# A nanobody against a Treponema BrnT family toxin

The surface covered by this nanobody, on a BrnT family toxin from Treponema, combines helices, strands and loops. It is rich in aromatic side chains, with polar groups and backbone among them.

Target sequence: MGKTVIHGNFEWDSDKAETNKKKHGIAFEEILPMFYSPLFWEQLDTAHSTAEETRYWGIARINGFVVVVCNYMEKKRIRIISARISTKEEERRYEEWCKQFYR

Starting nanobody: QVQLQESGGGLVQPGGSLRLSCTASESLSNLKTIGWYRQISGKERELVARIYIRLGLEDYSDSVKGRFTITRDNTKNTVYLQMNSLKRGDTAVYYCNALINTPSSMRNIWGQGTQVTVSS

Predicted structure:
Amino acid sequence: MGKTVIHGNFEWDSDKAETNKKKHGIAFEEILPMFYSPLFWEQLDTAHSTAEETRYWGIARINGFVVVVCNYMEKKRIRIISARISTKEEERRYEEWCKQFYR
Amino acid sequence: QVQLQESGGGLVQPGGSLRLSCTASESLSNLKTIGWYRQISGKERELVARIYIRLGLEDYSDSVKGRFTITRDNTKNTVYLQMNSLKRGDTAVYYCNALINTPSSMRNIWGQGTQVTVSS
Repeated sequence: MGKTVIHGNFEWDSDKAETNKKKHGIAFEEILPMFYSPLFWEQLDTAHSTAEETRYWGIARINGFVVVVCNYMEKKRIRIISARISTKEEERRYEEWCKQFYR
Repeated sequence: QVQLQESGGGLVQPGGSLRLSCTASESLSNLKTIGWYRQISGKERELVARIYIRLGLEDYSDSVKGRFTITRDNTKNTVYLQMNSLKRGDTAVYYCNALINTPSSMRNIWGQGTQVTVSS
């Protein structure tokens, strides 16, 4: 367990950020703009949420990839837990959702 | 249906200030974002400022950073746009906008707009 890195409105554990980059090739610093996209969609993560910590799966296209980010609100900051490239199924569902946005 | 009611527009001299208000007909917690766009005559609507409700993030266009501030009052279901150091180029119709994002749909809700005119 590392230390909390604070990056503007965001935060994360330093060891998890390093592990995530090794495992998924994603630096948390690089995907922060996805949270500002109007096409950023998120869904409650009922499997990993608790009474104290409501977790979300967020998804958006950034830097040419569809990225899934697990996050929750830690007081006033968004805490990033993990980020990975979507599966093909997740990408397909995301694209279908985006089509509804333009309707 | 969420409805948005704007107020606060008017005529102001360059360097002056105005405060716009937008009241939603439902709790702000039902929205993904709420904020302000403007339409300068002859141009497309452009973002001015918005708040991401769950995330608490604020987003500003470069042209207004440092001069405009968006704030909210959840108890009144209202957002405010404080516009300081107004310039002639800020003359536009300002629209309140809310975004509803559910698993089954995403919809933009627009107010009627309020005119802001910066002129000496």

Numbering runs sequentially along each chain, without an antibody numbering scheme. All structures and effects on binding are computed, and none has been tested by experiment. Each design makes replacements in the binder's loops (CDRs) and is compared with its parent, the best design so far. The starting nanobody has no reliably modeled position on the target.

## D to F at position 59 and T to I at position 102

The predicted effect of D to F at position 59 with T to I at position 102 is to weaken binding. Both CDR2 and CDR3 become more hydrophobic, but neither parent nor design docks reliably, so contacts cannot explain the decline.

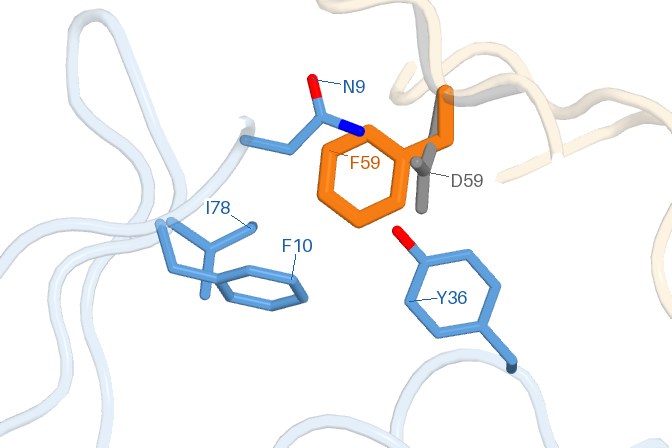
D to F at position 59 near target F10 and Y36, with the old binder laid onto the new pose (old side chain gray, new orange, target blue). The close-ups each come from a single predicted structure, whose polar contacts are dashed; the text goes by what most predictions agree on, which may be fewer bonds.

## K to V at position 32

The design with K to V at position 32, built from the same parent, is predicted to be the weaker binder. A long, positive CDR1 side chain becomes short and branched, and the placement stays uncertain.

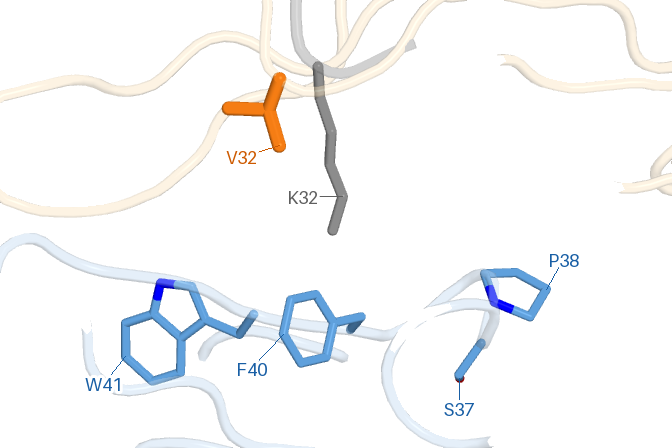
K to V at position 32, with target S37, P38, F40 and W41.

## Y to L at position 52 and R to I at position 54

Under Y to L at position 52 and R to I at position 54, predicted binding is impaired. CDR2 trades a ring and a charge for aliphatic groups, without settling on the target.

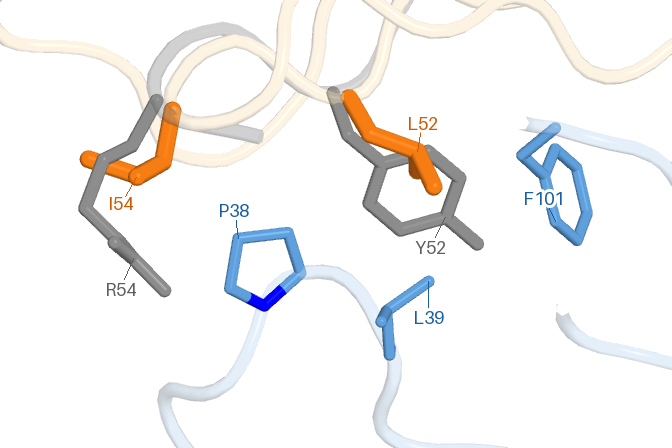
The replacements at positions 52 and 54 near target P38, L39 and F101, with the old binder laid onto the new pose.

## K to A at position 32

With K to A at position 32, the binder is expected to hold the target less firmly. Alanine, like valine, lacks lysine's reach and charge, though no dependable contacts show which matters.

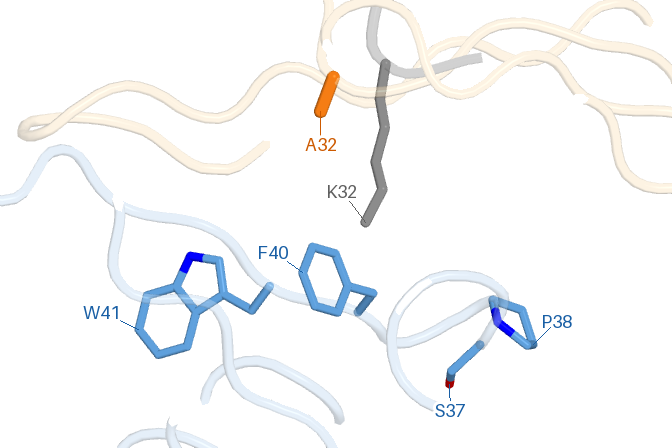
K to A at position 32, with target S37, P38, F40 and W41.

## K to I at position 32 and D to F at position 59

One would expect the design with K to I at position 32 and D to F at position 59 to bind more weakly than the parent. Charges in CDR1 and CDR2 give way to hydrophobic bulk, and docking remains unresolved.

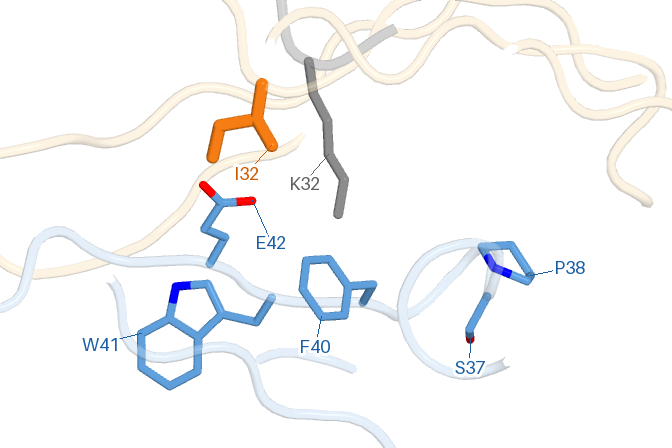
K to I at position 32, with target P38, F40 and E42.

## L to V at position 55

Consider L to V at position 55, which is predicted to hurt binding. This CDR2 side chain stays nonpolar but shortens. Lost reach is a possible cause, which the uncertain structures cannot confirm.

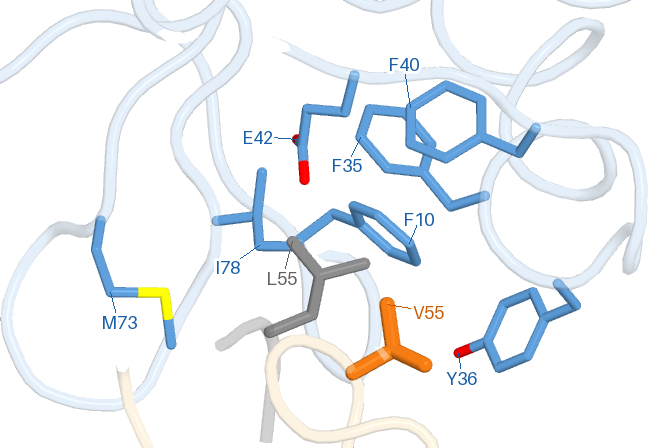
L to V at position 55, with target F35, F40 and I78.

## R to K at position 54 and S to N at position 104

What R to K at position 54 and S to N at position 104 do to modeled binding is weaken it. CDR2 keeps its charge and CDR3 its polarity, and there is no trustworthy interface to interpret.

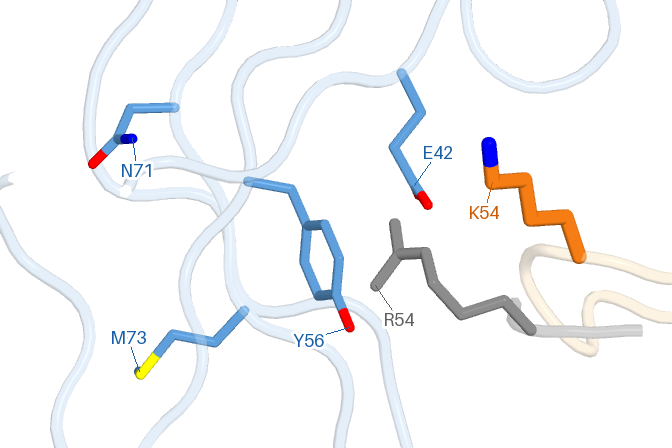
R to K at position 54, with target E42, Y56 and N71.

## R to L at position 50

The design carrying R to L at position 50 is computed to be a weaker binder than its parent. Leucine removes a charged hydrogen-bond donor from CDR2. The placement is again uncertain, and the starting nanobody remains the parent.

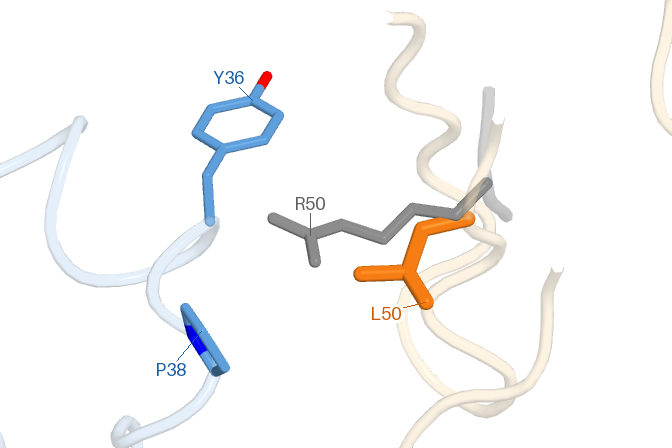
R to L at position 50, with target Y36 and P38.

## Y to F at position 52 and N to M at position 108

Predicted binding under Y to F at position 52 and N to M at position 108 is improved. The binder now takes a defined position, with F52 in CDR2 against target Y36 and M108 in CDR3 against target F101. Both replacements shed polar groups, which plausibly suits these aromatic partners, although neither can be credited separately. Both are carried forward.

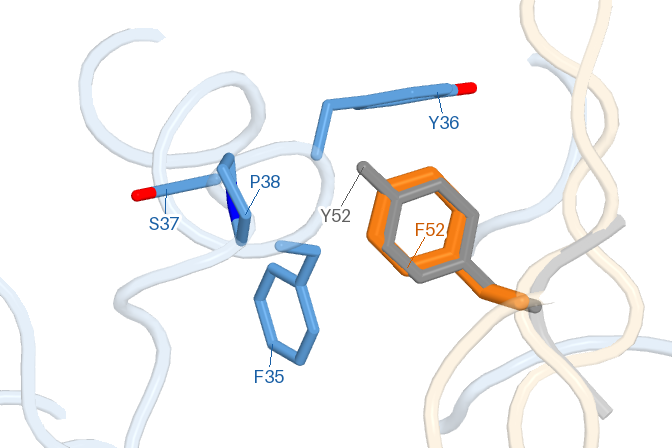
Y to F at position 52, with target Y36, S37 and P38.

## K to Y at position 32 and R to M at position 50

With K to Y at position 32 and R to M at position 50, the binder is predicted to hold the target far less firmly. In the parent, K32 forms a salt bridge with target E42, rests on target F40 and hydrogen-bonds to its backbone. Binder R50 hydrogen-bonds to the backbone of target Y36. The design no longer docks reliably, perhaps because these positive donors help fix the orientation.

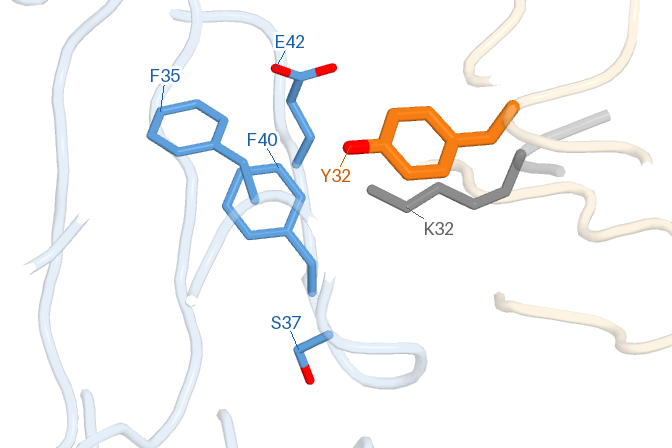
K to Y at position 32, with target F35, F40 and E42.

## L to M at position 55

One would expect L to M at position 55 to give weaker binding than the parent's. Both side chains touch target F35, F40 and I78, so the contacts do not explain the difference. With valine also unfavorable earlier, this hydrophobic patch may prefer leucine's particular length and branching.

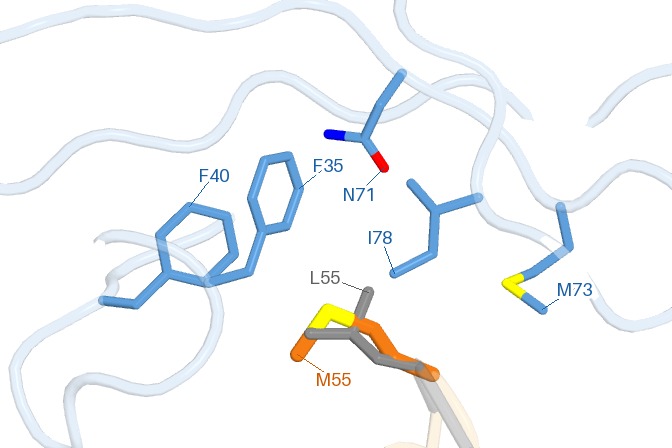
L to M at position 55, with target F35, F40 and I78.

## F to E at position 52 and L to Y at position 55

Take F to E at position 52 with L to Y at position 55, a pair predicted to hurt binding greatly. The parent's F52 lies on target Y36 and its L55 on target F35, F40 and I78, whereas the design has no dependable placement. A charge against the ring, crowding of the patch, or both could be responsible.

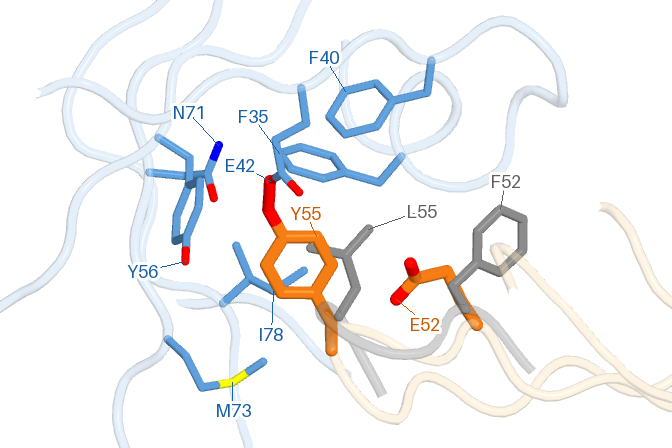
The replacements at positions 52 and 55, with target F35, F40, E42 and I78.

## L to Y at position 55 and L to N at position 57

The expected effect of L to Y at position 55 with L to N at position 57 is to weaken binding sharply. The parent's L57, in CDR2, nestles among target N9, F10, F35, Y36 and I78, extending the patch that L55 covers. Reliable docking disappears with the leucines, which suggests that their joint nonpolar surface matters.

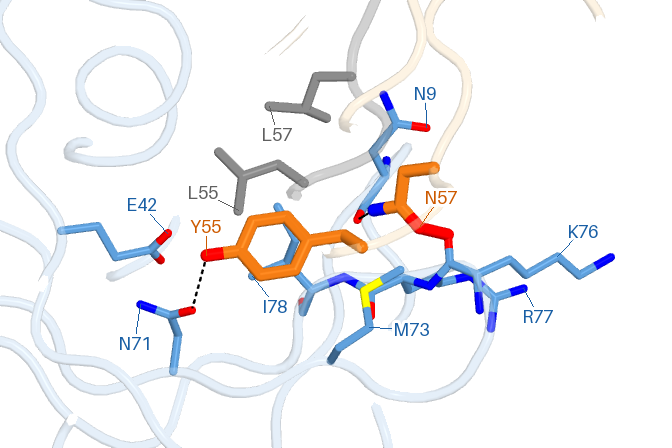
The replacements at positions 55 and 57, with target N9, M73 and I78.

## T to S at position 102

The design with T to S at position 102 is predicted to be the weaker binder. The backbone of T102, in CDR3, hydrogen-bonds to target W97, which serine only grazes. Also lost are the salt bridge from binder K32 to target E42, and the contacts of binder L99 and N101 with target P38. Threonine's methyl group may steady the loop and so support distant contacts.

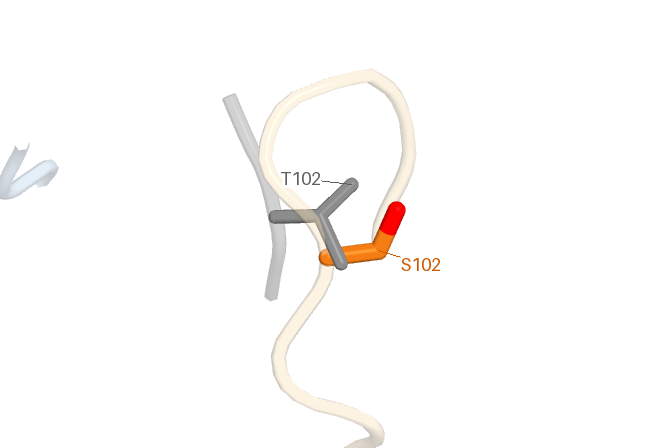
T to S at position 102, with no target residue close enough to draw.

## N to Q at position 101

Modeled binding under N to Q at position 101 is greatly improved. In CDR3, N101 hydrogen-bonds to the backbone of target P38 and leans on target W97. Q101 instead lies against target W41 and hydrogen-bonds to the backbone of target E42, while binder L99 gains contact with target F101. The extra methylene apparently carries the amide to a better site along the strand. This design becomes the parent.

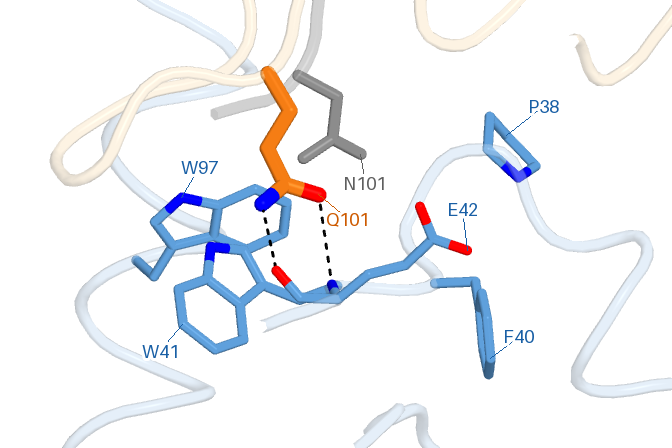
N to Q at position 101, with target P38, W41, E42 and W97.

## L to D at position 57

With L to D at position 57, the binder is expected to hold the target less firmly. Aspartate hydrogen-bonds to target N9 and Y36 but gives up leucine's packing on target F10, F35 and I78. Binder R54 and L55 pick up contacts in that patch, while K32 and L55 leave target F40. The hydrogen bonds seem poor compensation for placing a charge in hydrophobic surroundings.

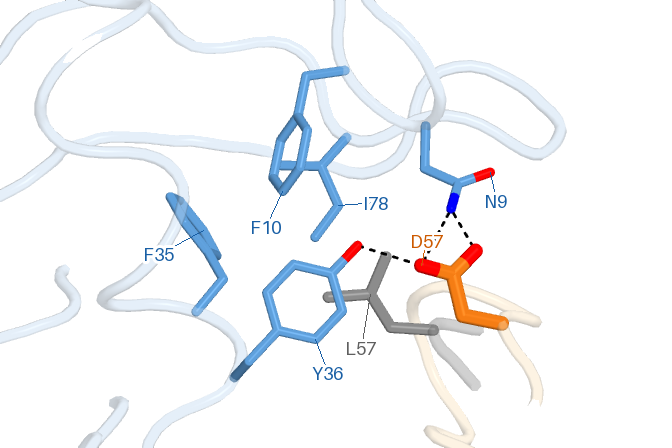
L to D at position 57, with target N9, F10, F35, Y36 and I78.

## F to Y at position 52 and Q to T at position 101

One would expect the design with F to Y at position 52 and Q to T at position 101 to bind far more weakly. Y52 keeps the packing on target Y36, hydrogen-bonds to its backbone and touches target S37. T101 rests on target W97 without glutamine's contacts to target W41 and E42, and binder L99 leaves target F101. Shortening position 101 is a likely cause, consistent with the asparagine comparison, but tyrosine may contribute.

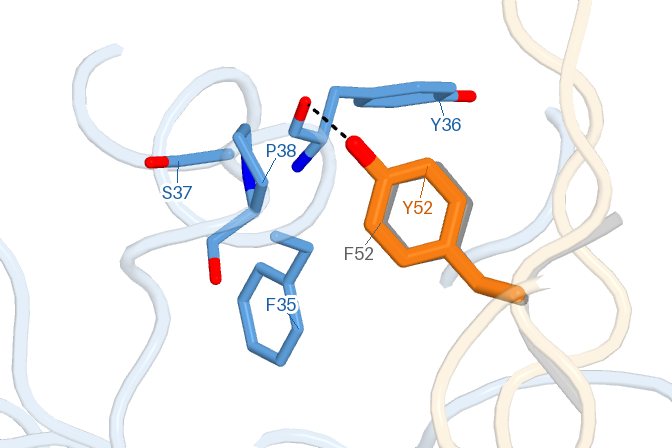
F to Y at position 52, with target Y36, S37 and P38.

## M to L at position 106

Consider M to L at position 106, which is predicted to help binding. Both residues pack from CDR3 onto target W97 and F101, but L106 adds main-chain hydrogen bonds with the backbone of target Q100 and Y102. The branched side chain may seat the loop better against the target's C-terminal segment, outweighing binder K32's lost packing on target F40. The replacement is kept.

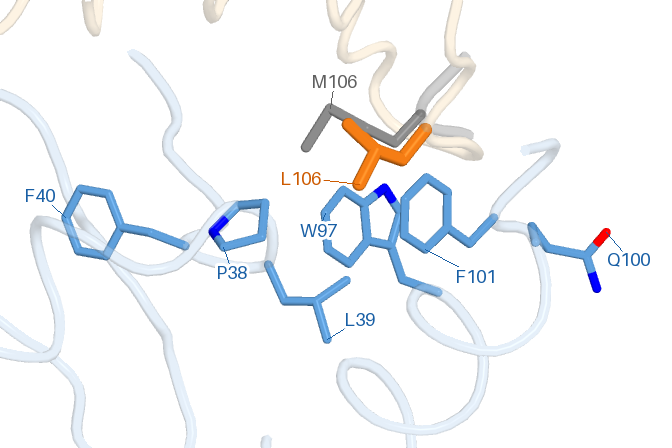
M to L at position 106, with target W97, Q100 and F101.

## L to F at position 57 and P to K at position 103

What L to F at position 57 and P to K at position 103 do to predicted binding is weaken it greatly. F57 keeps most of leucine's partners but loses target F35, and K103, like proline, only brushes target W41 and W97. Despite gains elsewhere, binder L55 leaves target F40, and binder Q101 and T102 lose their hold on target W97. The ring may fit poorly, or CDR3 may need proline's rigidity.

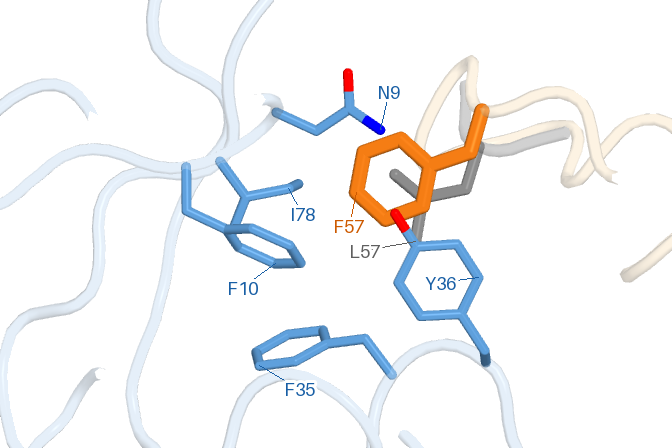
L to F at position 57, with target F10, F35, Y36 and I78.

## The resulting design

The best design carries Y to F at position 52, N to Q at position 101, M to L at position 106 and N to M at position 108. It has a confidently modeled interface and far better predicted binding than the start.

Final nanobody: QVQLQESGGGLVQPGGSLRLSCTASESLSNLKTIGWYRQISGKERELVARIFIRLGLEDYSDSVKGRFTITRDNTKNTVYLQMNSLKRGDTAVYYCNALIQTPSSLRMIWGQGTQVTVSS

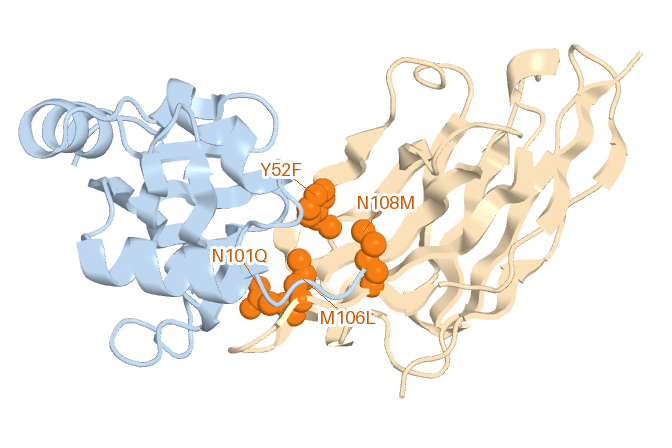
The final complex, with the target pale blue, the binder pale orange and side chains that differ from the start as orange spheres.

## What the target wants

The predictions favor closely fitted nonpolar side chains in CDR2: leucines at positions 55 and 57 over the patch around target F35 and I78, and phenylalanine at 52 against target Y36. Beside them, binder K32 and R54 supply long, positive side chains that form salt bridges with target E42.

In CDR3, the models favor glutamine at 101, which packs on target W41 and W97 and reaches the backbone of target E42, followed by threonine at 102. Nonpolar residues at 99, 106 and 108 gather around target F101, while the main chain at 106 and 108 pairs with the target's C-terminal backbone.

The predictions disfavor removing the charge at binder position 32 or 50, shortening 101 or 102, reshaping the leucine at 55, and placing a charge at 57. Aromatic rings at 55 or 57 also fare badly, though they appear only alongside other replacements.